The site on flagellar protein FliT posed a mixed chemical problem: charged and polar side chains lay among small hydrophobic patches, spread over helices and a loop. An antibody Fv had to cover that surface while compensating for the water it displaced.

Target sequence: MEQLVKFIQKTNQLASILEAGLPNEGREDYIQSIHDLLGEREQILKSLPDLSNKLDENVKQQLVNLEKNIYGIMLEQQNMIKKDLQVLQLKKKKNNEYAEPYENVSIDGMFLDKKK

Starting Fv: VH: EVQLQQSGPELVQPGASVKISCKTSGYDSEYDYIHWVKQSHGKSLEWIGGIIIDNDFTSYKQSFKDKATLTVDKSSSTAYMELNSLTSEDSAVYYCATVRSGYWGQGTLVTVSA VL: DILLTQSPAILSVSPGERVSFSCRASQSVGKTLHWFQQRINGSPRLLIEYANMLASGIPSRFSGSGSGTDFTLTINSVESEDIADYYCQQRFQQPPTFGSGTKLEIK

Predicted complex (target, then binder):
Amino acid sequence: MEQLVKFIQKTNQLASILEAGLPNEGREDYIQSIHDLLGEREQILKSLPDLSNKLDENVKQQLVNLEKNIYGIMLEQQNMIKKDLQVLQLKKKKNNEYAEPYENVSIDGMFLDKKK
Amino acid sequence: EVQLQQSGPELVQPGASVKISCKTSGYDSEYDYIHWVKQSHGKSLEWIGGIIIDNDFTSYKQSFKDKATLTVDKSSSTAYMELNSLTSEDSAVYYCATVRSGYWGQGTLVTVSA
Amino acid sequence: DILLTQSPAILSVSPGERVSFSCRASQSVGKTLHWFQQRINGSPRLLIEYANMLASGIPSRFSGSGSGTDFTLTINSVESEDIADYYCQQRFQQPPTFGSGTKLEIK
């Protein structure tokens, strides 16, 4: 099925970007490209027929493993970003005793929380 | 079964530029992140940057942003790295490699004559 | 940048001996640590990915272990073809970095 092949190709591309590691600079562009690929995958999924009975079990298992790997990397990178923001906030407090107590930085939904 | 074939060795003068090619073949190689690595004589490996052939997504190590330019030719499945303003410190073997598949090109020796 | 420290710089062993290579990271990289072999005049060759997953086509005498900051590559019974430099690499965080390598020599 042509759309299933496209979905797998975009999923492999997403995995490759994630496996290259979280950048220290240019994170906004990095996160945007992940969002774009997640969006492309979702659009392809909407066009796919129900293939639950047509897919080989080996293919299904490979897709499940790939999705688990992607989800794990995204969670790990989300935690790394959260830690880096906490460190920045601590440095800001040390350097400025009257820094405003704002910055409730939420990274929930930074990557779409997709479970397959 | 991914294969990466790099262009041949280069002997160049200081101040010149060189463009190294990395032709990929094999299943889905266009969607893998192709990264470039410098290895100076008998020394450790240093990441330069990477690019995806399919969509031109590119990243650089900050120290190489003004030295290296990564491009692609999607129709030939080829990634390129151009090194500008060459000095003797740029003399090295340069590799292209895939991230997910773990394949490496044969390396391209660049020698900048003193 | 995440520093990878490999030790020792040189290992000299007899054929058939068990040998271990050490790689220590300056901060946790989870399991995102890979091992490469580079024979003289050759390209790097992936041996182990994600600390302990043997790469395709690599002999079972190679194995890897560790997580966090401390990682080990092991060759259970060294063969003459294993003469090479061995590097660890992290891709946990950009820039990806490599250790300085450990040279394996056969007596």

All structures and outcomes here were computed, not measured, and real binding may differ. Numbering is sequential along each chain. Binder residues are marked VH or VL, and unmarked residues belong to FliT. The template was the best design at each stage.

## Design 1: VH 32 and 54, VL 95

The predicted binding call for VH D32P + VH D54S + VL P95A was a loss. VH Asp54 had formed a salt bridge with Lys10, while VH Asp32 and VL Pro95 had only grazed Ser16 and Asn24, respectively. The variant could not be placed reliably on FliT, so its contacts offered no explanation.

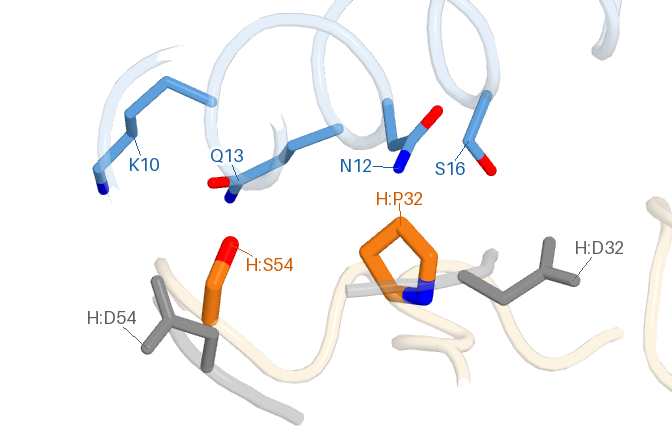
VH D32P + VH D54S overlaid on the template's pose near Lys10 and Ser16, with old side chains gray, new ones orange and target residues blue. Only one of the repeated predictions is pictured each time, with dashes for its possible hydrogen bonds; the text counts only contacts that most of the models share.

## Design 2: VL 32

With VL T32R, predicted affinity increased greatly relative to the template. In CDR-L1, threonine had scarcely reached Glu76. Arginine formed a salt bridge with it, hydrogen-bonded to Asn69 and lay against Ile73, suggesting that both length and charge helped. New contacts elsewhere included a hydrogen bond from VL Tyr50 to Glu19. This design became the template.

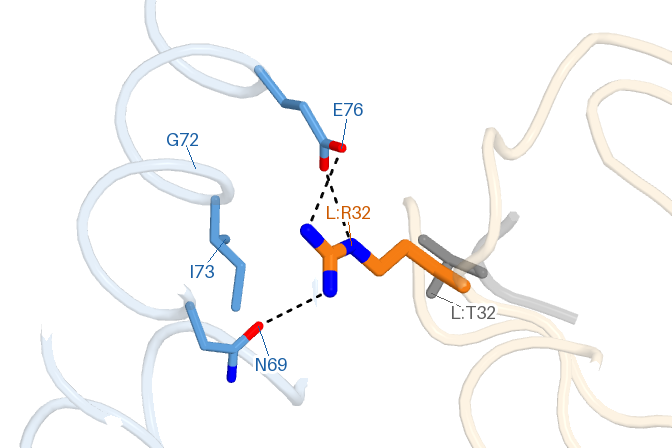
VL T32R beside Asn69, Ile73 and Glu76.

## Design 3: VH 57

When VH F57Y was introduced, the modelled complex was about as tight as before. Either ring rested against Tyr30 and Ser33, and the added hydroxyl found no hydrogen-bond partner on FliT. The mutation was not kept.

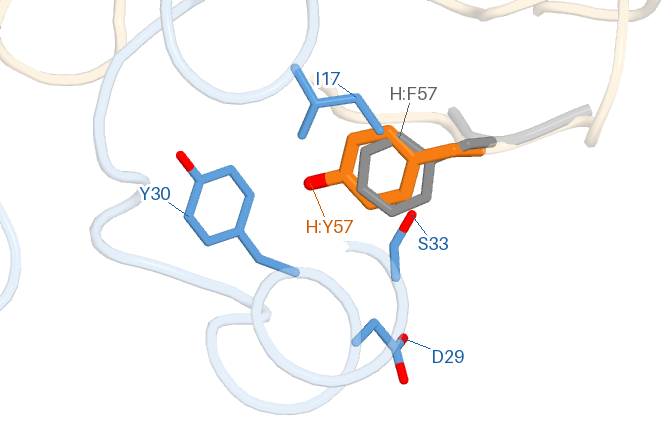
VH F57Y beside Tyr30 and Ser33.

## Design 4: VH 32 and 100, VL 92

The computed binding call for VH D32Y + VH R100Q + VL F92I was a loss. In CDR-H3, VH Arg100 had paired with Glu19 and contacted Asn12, Ala15 and Ser16; neutral glutamine reached only Ser16. VH Tyr32 lost aspartate's hydrogen bond to Ser16, whereas VL Ile92 preserved phenylalanine's contacts. The missing salt bridge was a plausible cause, though not isolated.

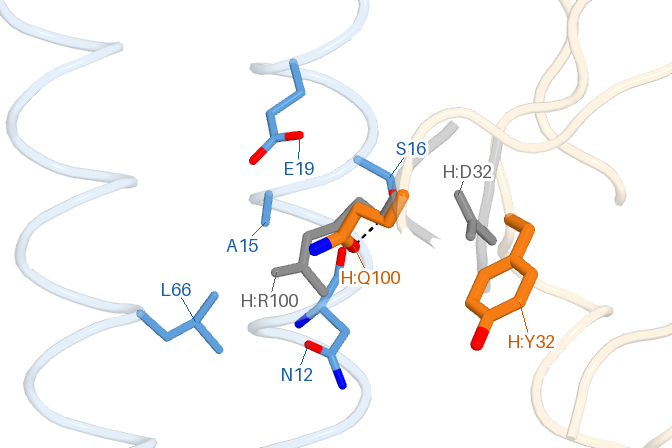
VH D32Y + VH R100Q near Asn12, Ser16 and Glu19.

## Design 5: VL 93

Variant VL Q93L roughly matched the template in predicted affinity. Leucine retained the contact with Met80 and added Leu22, both suitably nonpolar neighbours. Losses elsewhere, including the hydrogen bond from VH Arg100 to Asn12, may have offset this. The template stayed.

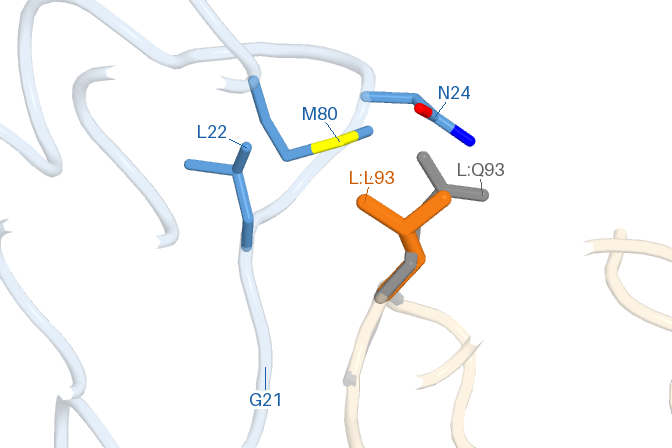
VL Q93L beside Leu22 and Met80.

## Design 6: VH 99

When VH V99T was introduced, the predicted complex was weaker. Threonine, similar in shape to valine but polar, still touched Glu19. VL Arg91 lost its contact with Ala20 and its backbone hydrogen bond with Gly21, but contacts at the mutated position did not explain the decline.

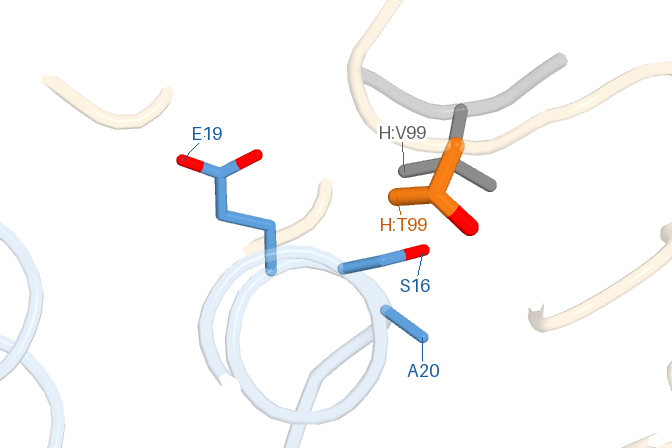
VH V99T near Ser16, Glu19 and Ala20.

## Design 7: VH 28, 33 and 52

The predicted binding call for VH D28N + VH Y33F + VH I52V was essentially no change. Each replacement preserved its contacts: VH Asn28 with Gln9, VH Phe33 with Ser16 and Ala20, and VH Val52 with Gln13 and Ile17. VH Tyr33 had bonded to Ser16 through its backbone, which may explain why its hydroxyl seemed dispensable. None was carried forward.

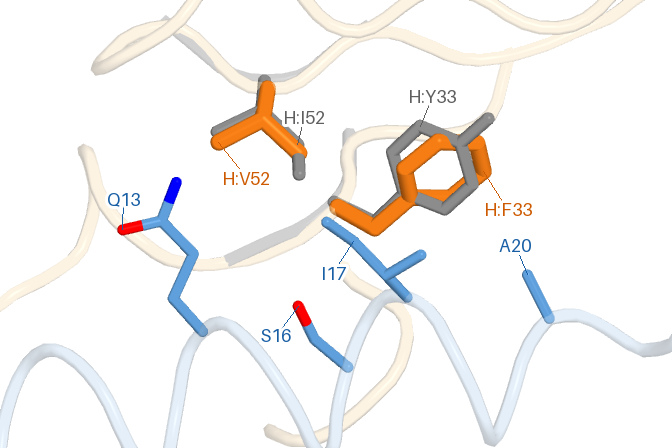
VH Y33F + VH I52V near Gln13, Ser16, Ile17 and Ala20.

## Design 8: VH 57

With VH F57L, computed affinity stayed level with the template, which was retained. Leucine kept Ser33 as a neighbour and exchanged Tyr30 for Ile17. Together with the tyrosine variant, this suggested that nonpolar bulk sufficed here, aromatic or not.

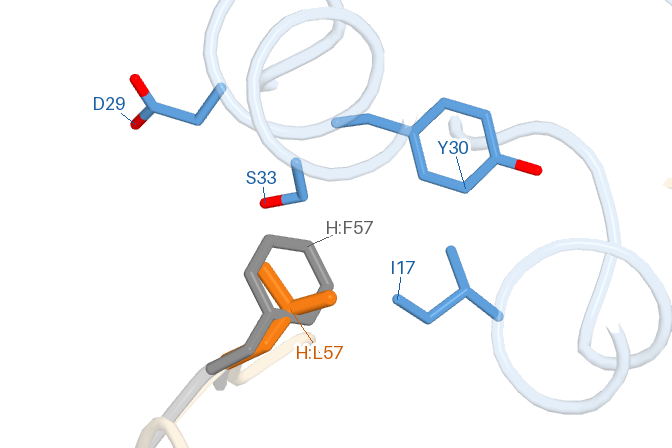
VH F57L among Ile17, Tyr30 and Ser33.

## Design 9: VH 31, 32 and 99

When VH Y31L + VH D32N + VH V99T was introduced, the modelled complex was weaker. VH Tyr31 had hydrogen-bonded to Gln9 and lain against Gln9 and Gln13; leucine made no lasting contact. VH Asn32 kept the Ser16 bond, and VH Thr99 touched more of the helix. Losing tyrosine may have hurt, but VH V99T had already been unfavourable alone.

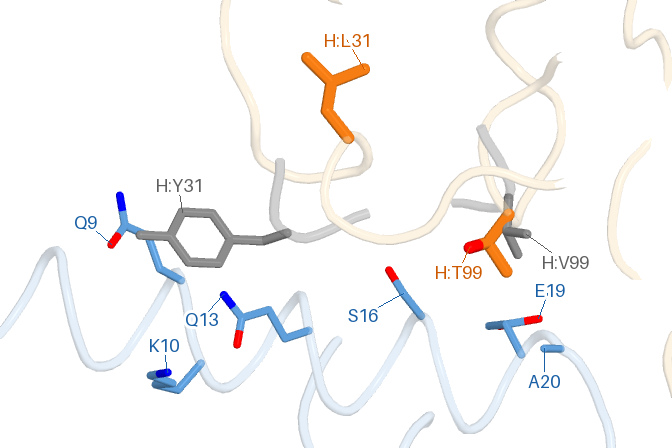
VH Y31L + VH V99T near Gln9, Gln13 and Glu19.

## Design 10: VH 55 and 99, VL 50

The predicted binding call for VH N55K + VH V99R + VL Y50V was a large loss. VH Lys55 paired with Glu40 but approached the similarly charged Lys10. VH Arg99 gained a salt bridge to Glu19, while VL Val50 gave up tyrosine's hydrogen bond and packing there. CDR-H1 also lost bonds to Gln9 and Ser16. Repulsion and lost contacts apparently outweighed the new ion pairs.

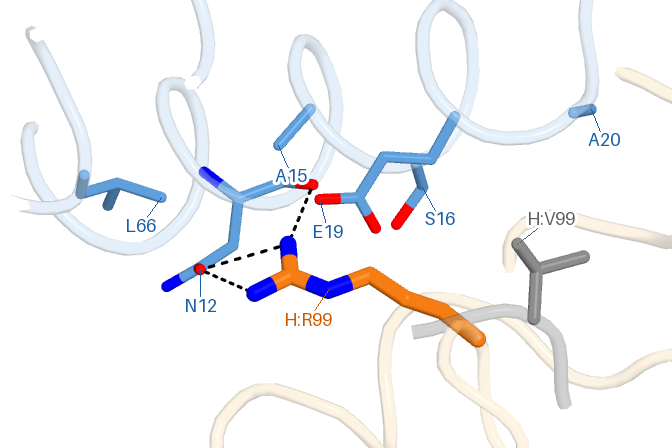
VH V99R beside Asn12, Ala15, Ser16 and Glu19.

## Design 11: VL 92, 93 and 96

With VL F92Y + VL Q93L + VL P96A, predicted affinity increased relative to the template. VL Tyr92 kept the backbone bond with Leu22 and the packing against Met80, and also reached Glu76. VL Leu93 again added Leu22, while VL Ala96 shed proline's marginal contact with Ala20. Since VL Q93L alone had been neutral, the gain probably involved the other mutations or the combination. This design became the template.

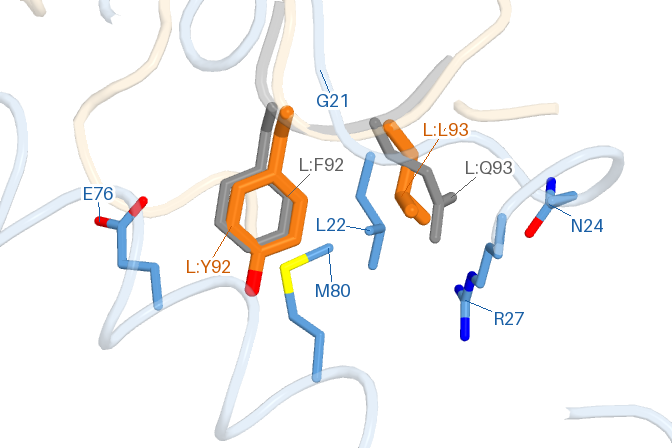
VL F92Y + VL Q93L near Leu22, Glu76 and Met80.

## Design 12: VH 56, 57 and 99

When VH D56G + VH F57Y + VH V99T was introduced, the predicted complex was about equally tight. VH position 56 remained without a stable contact, VH Tyr57 traded Ser33 for Ile17, and VH Thr99 still touched Glu19. The contacts did not show why threonine was tolerated this time. The template stayed.

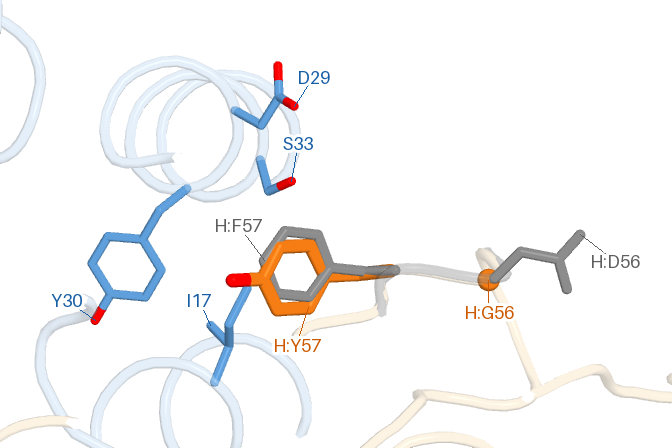
VH D56G + VH F57Y near Ile17, Tyr30 and Ser33.

## Design 13: VL 92

The computed binding call for VL Y92P was a loss. The backbone bond with Leu22 survived, but packing against Glu76 and Met80 disappeared. Phenylalanine, isoleucine and tyrosine had all reached Met80, so proline was probably too compact.

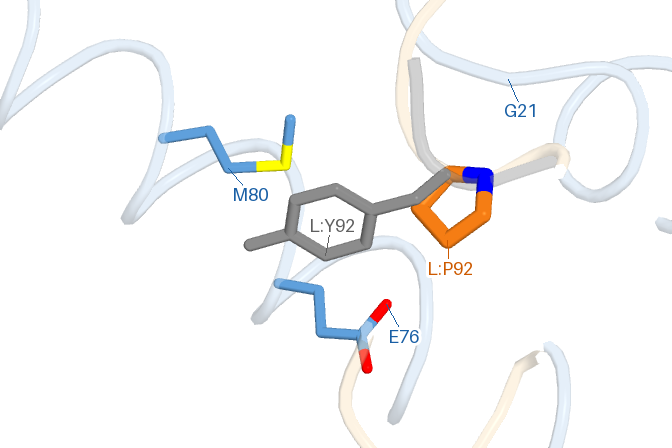
VL Y92P near Glu76 and Met80.

## Design 14: VH 57, 99 and 100

With VH F57L + VH V99R + VH R100Y, predicted affinity fell far below the template's. VH Arg99 took over the Glu19 salt bridge, but VH Tyr100 no longer reached Asn12 or Ser16, and VH Leu57 touched only Ile17. CDR-H1 lost backbone bonds to Ser16. Moving the charge along the loop apparently could not replace the original fit, although no mutation's share was isolated.

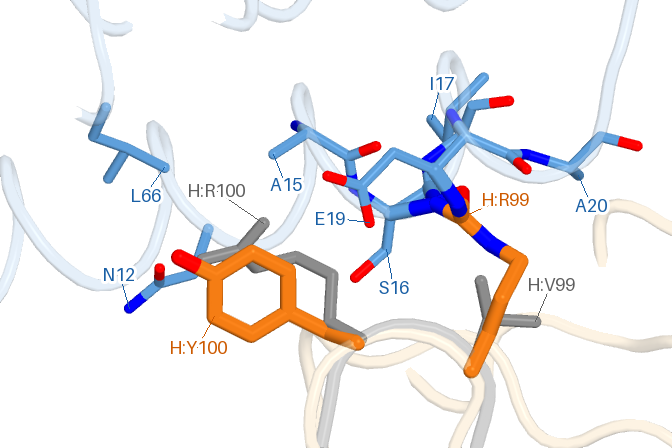
VH V99R + VH R100Y near Asn12, Ala15, Ser16 and Glu19.

## Design 15: VH 54 and 100, VL 94

When VH D54N + VH R100N + VL Q94S was introduced, the modelled complex was much weaker. The neutral asparagines removed the salt bridges to Lys10 and Glu19. The shorter VL Ser94 held on to Leu22 and Pro23 but lost hydrogen bonds to Gly21 and Asn24. Any of these losses could have contributed.

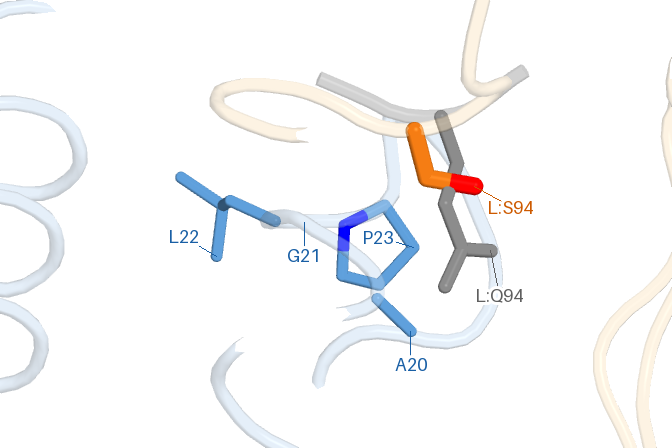
VL Q94S beside Gly21, Leu22 and Pro23.

## The resulting Fv

Design 11 was the best overall, carrying VL T32R + VL F92Y + VL Q93L + VL P96A with VH unchanged. Its interface was modelled confidently, and its predicted binding was far better than the starting Fv's.

Final sequence: VH: EVQLQQSGPELVQPGASVKISCKTSGYDSEYDYIHWVKQSHGKSLEWIGGIIIDNDFTSYKQSFKDKATLTVDKSSSTAYMELNSLTSEDSAVYYCATVRSGYWGQGTLVTVSA VL: DILLTQSPAILSVSPGERVSFSCRASQSVGKRLHWFQQRINGSPRLLIEYANMLASGIPSRFSGSGSGTDFTLTINSVESEDIADYYCQQRYLQPATFGSGTKLEIK

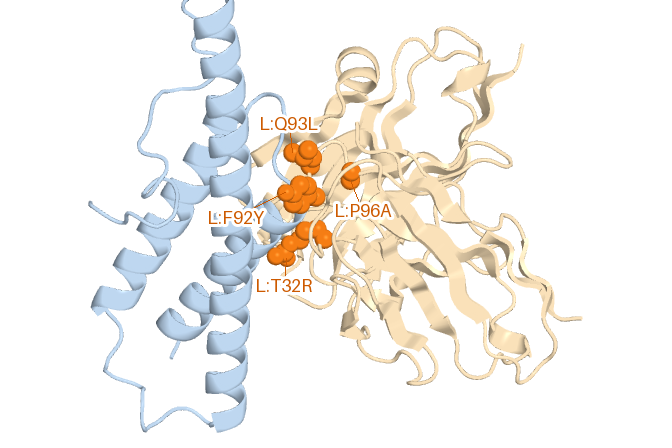
The final complex, with FliT pale blue, the Fv pale orange and mutated side chains as orange spheres.

The predictions most clearly favoured a long, positive side chain at VL 32, reaching Ile73 and Glu76. In CDR-L3, they favoured bulk at VL 92 against Met80, with tyrosine there alongside VL Leu93 and VL Ala96 in the best combination.

Evidence from combined mutations supported retaining the charge pairs of VH Arg100 with Glu19 and VH Asp54 with Lys10. It also supported hydrogen-bonding side chains at VH Tyr31, VL Tyr50 and VL Gln94, facing Gln9, Glu19 and the Gly21 backbone, respectively. VH 57 accepted aromatic or aliphatic bulk, and VH 28, 33 and 52 tolerated conservative changes.

Valine was the safest choice at VH 99, where threonine was unreliable and arginine appeared only in designs predicted to be much weaker. The predictions also disfavoured proline at VL 92, and combinations that neutralised the existing salt bridges or placed a positive charge near Lys10.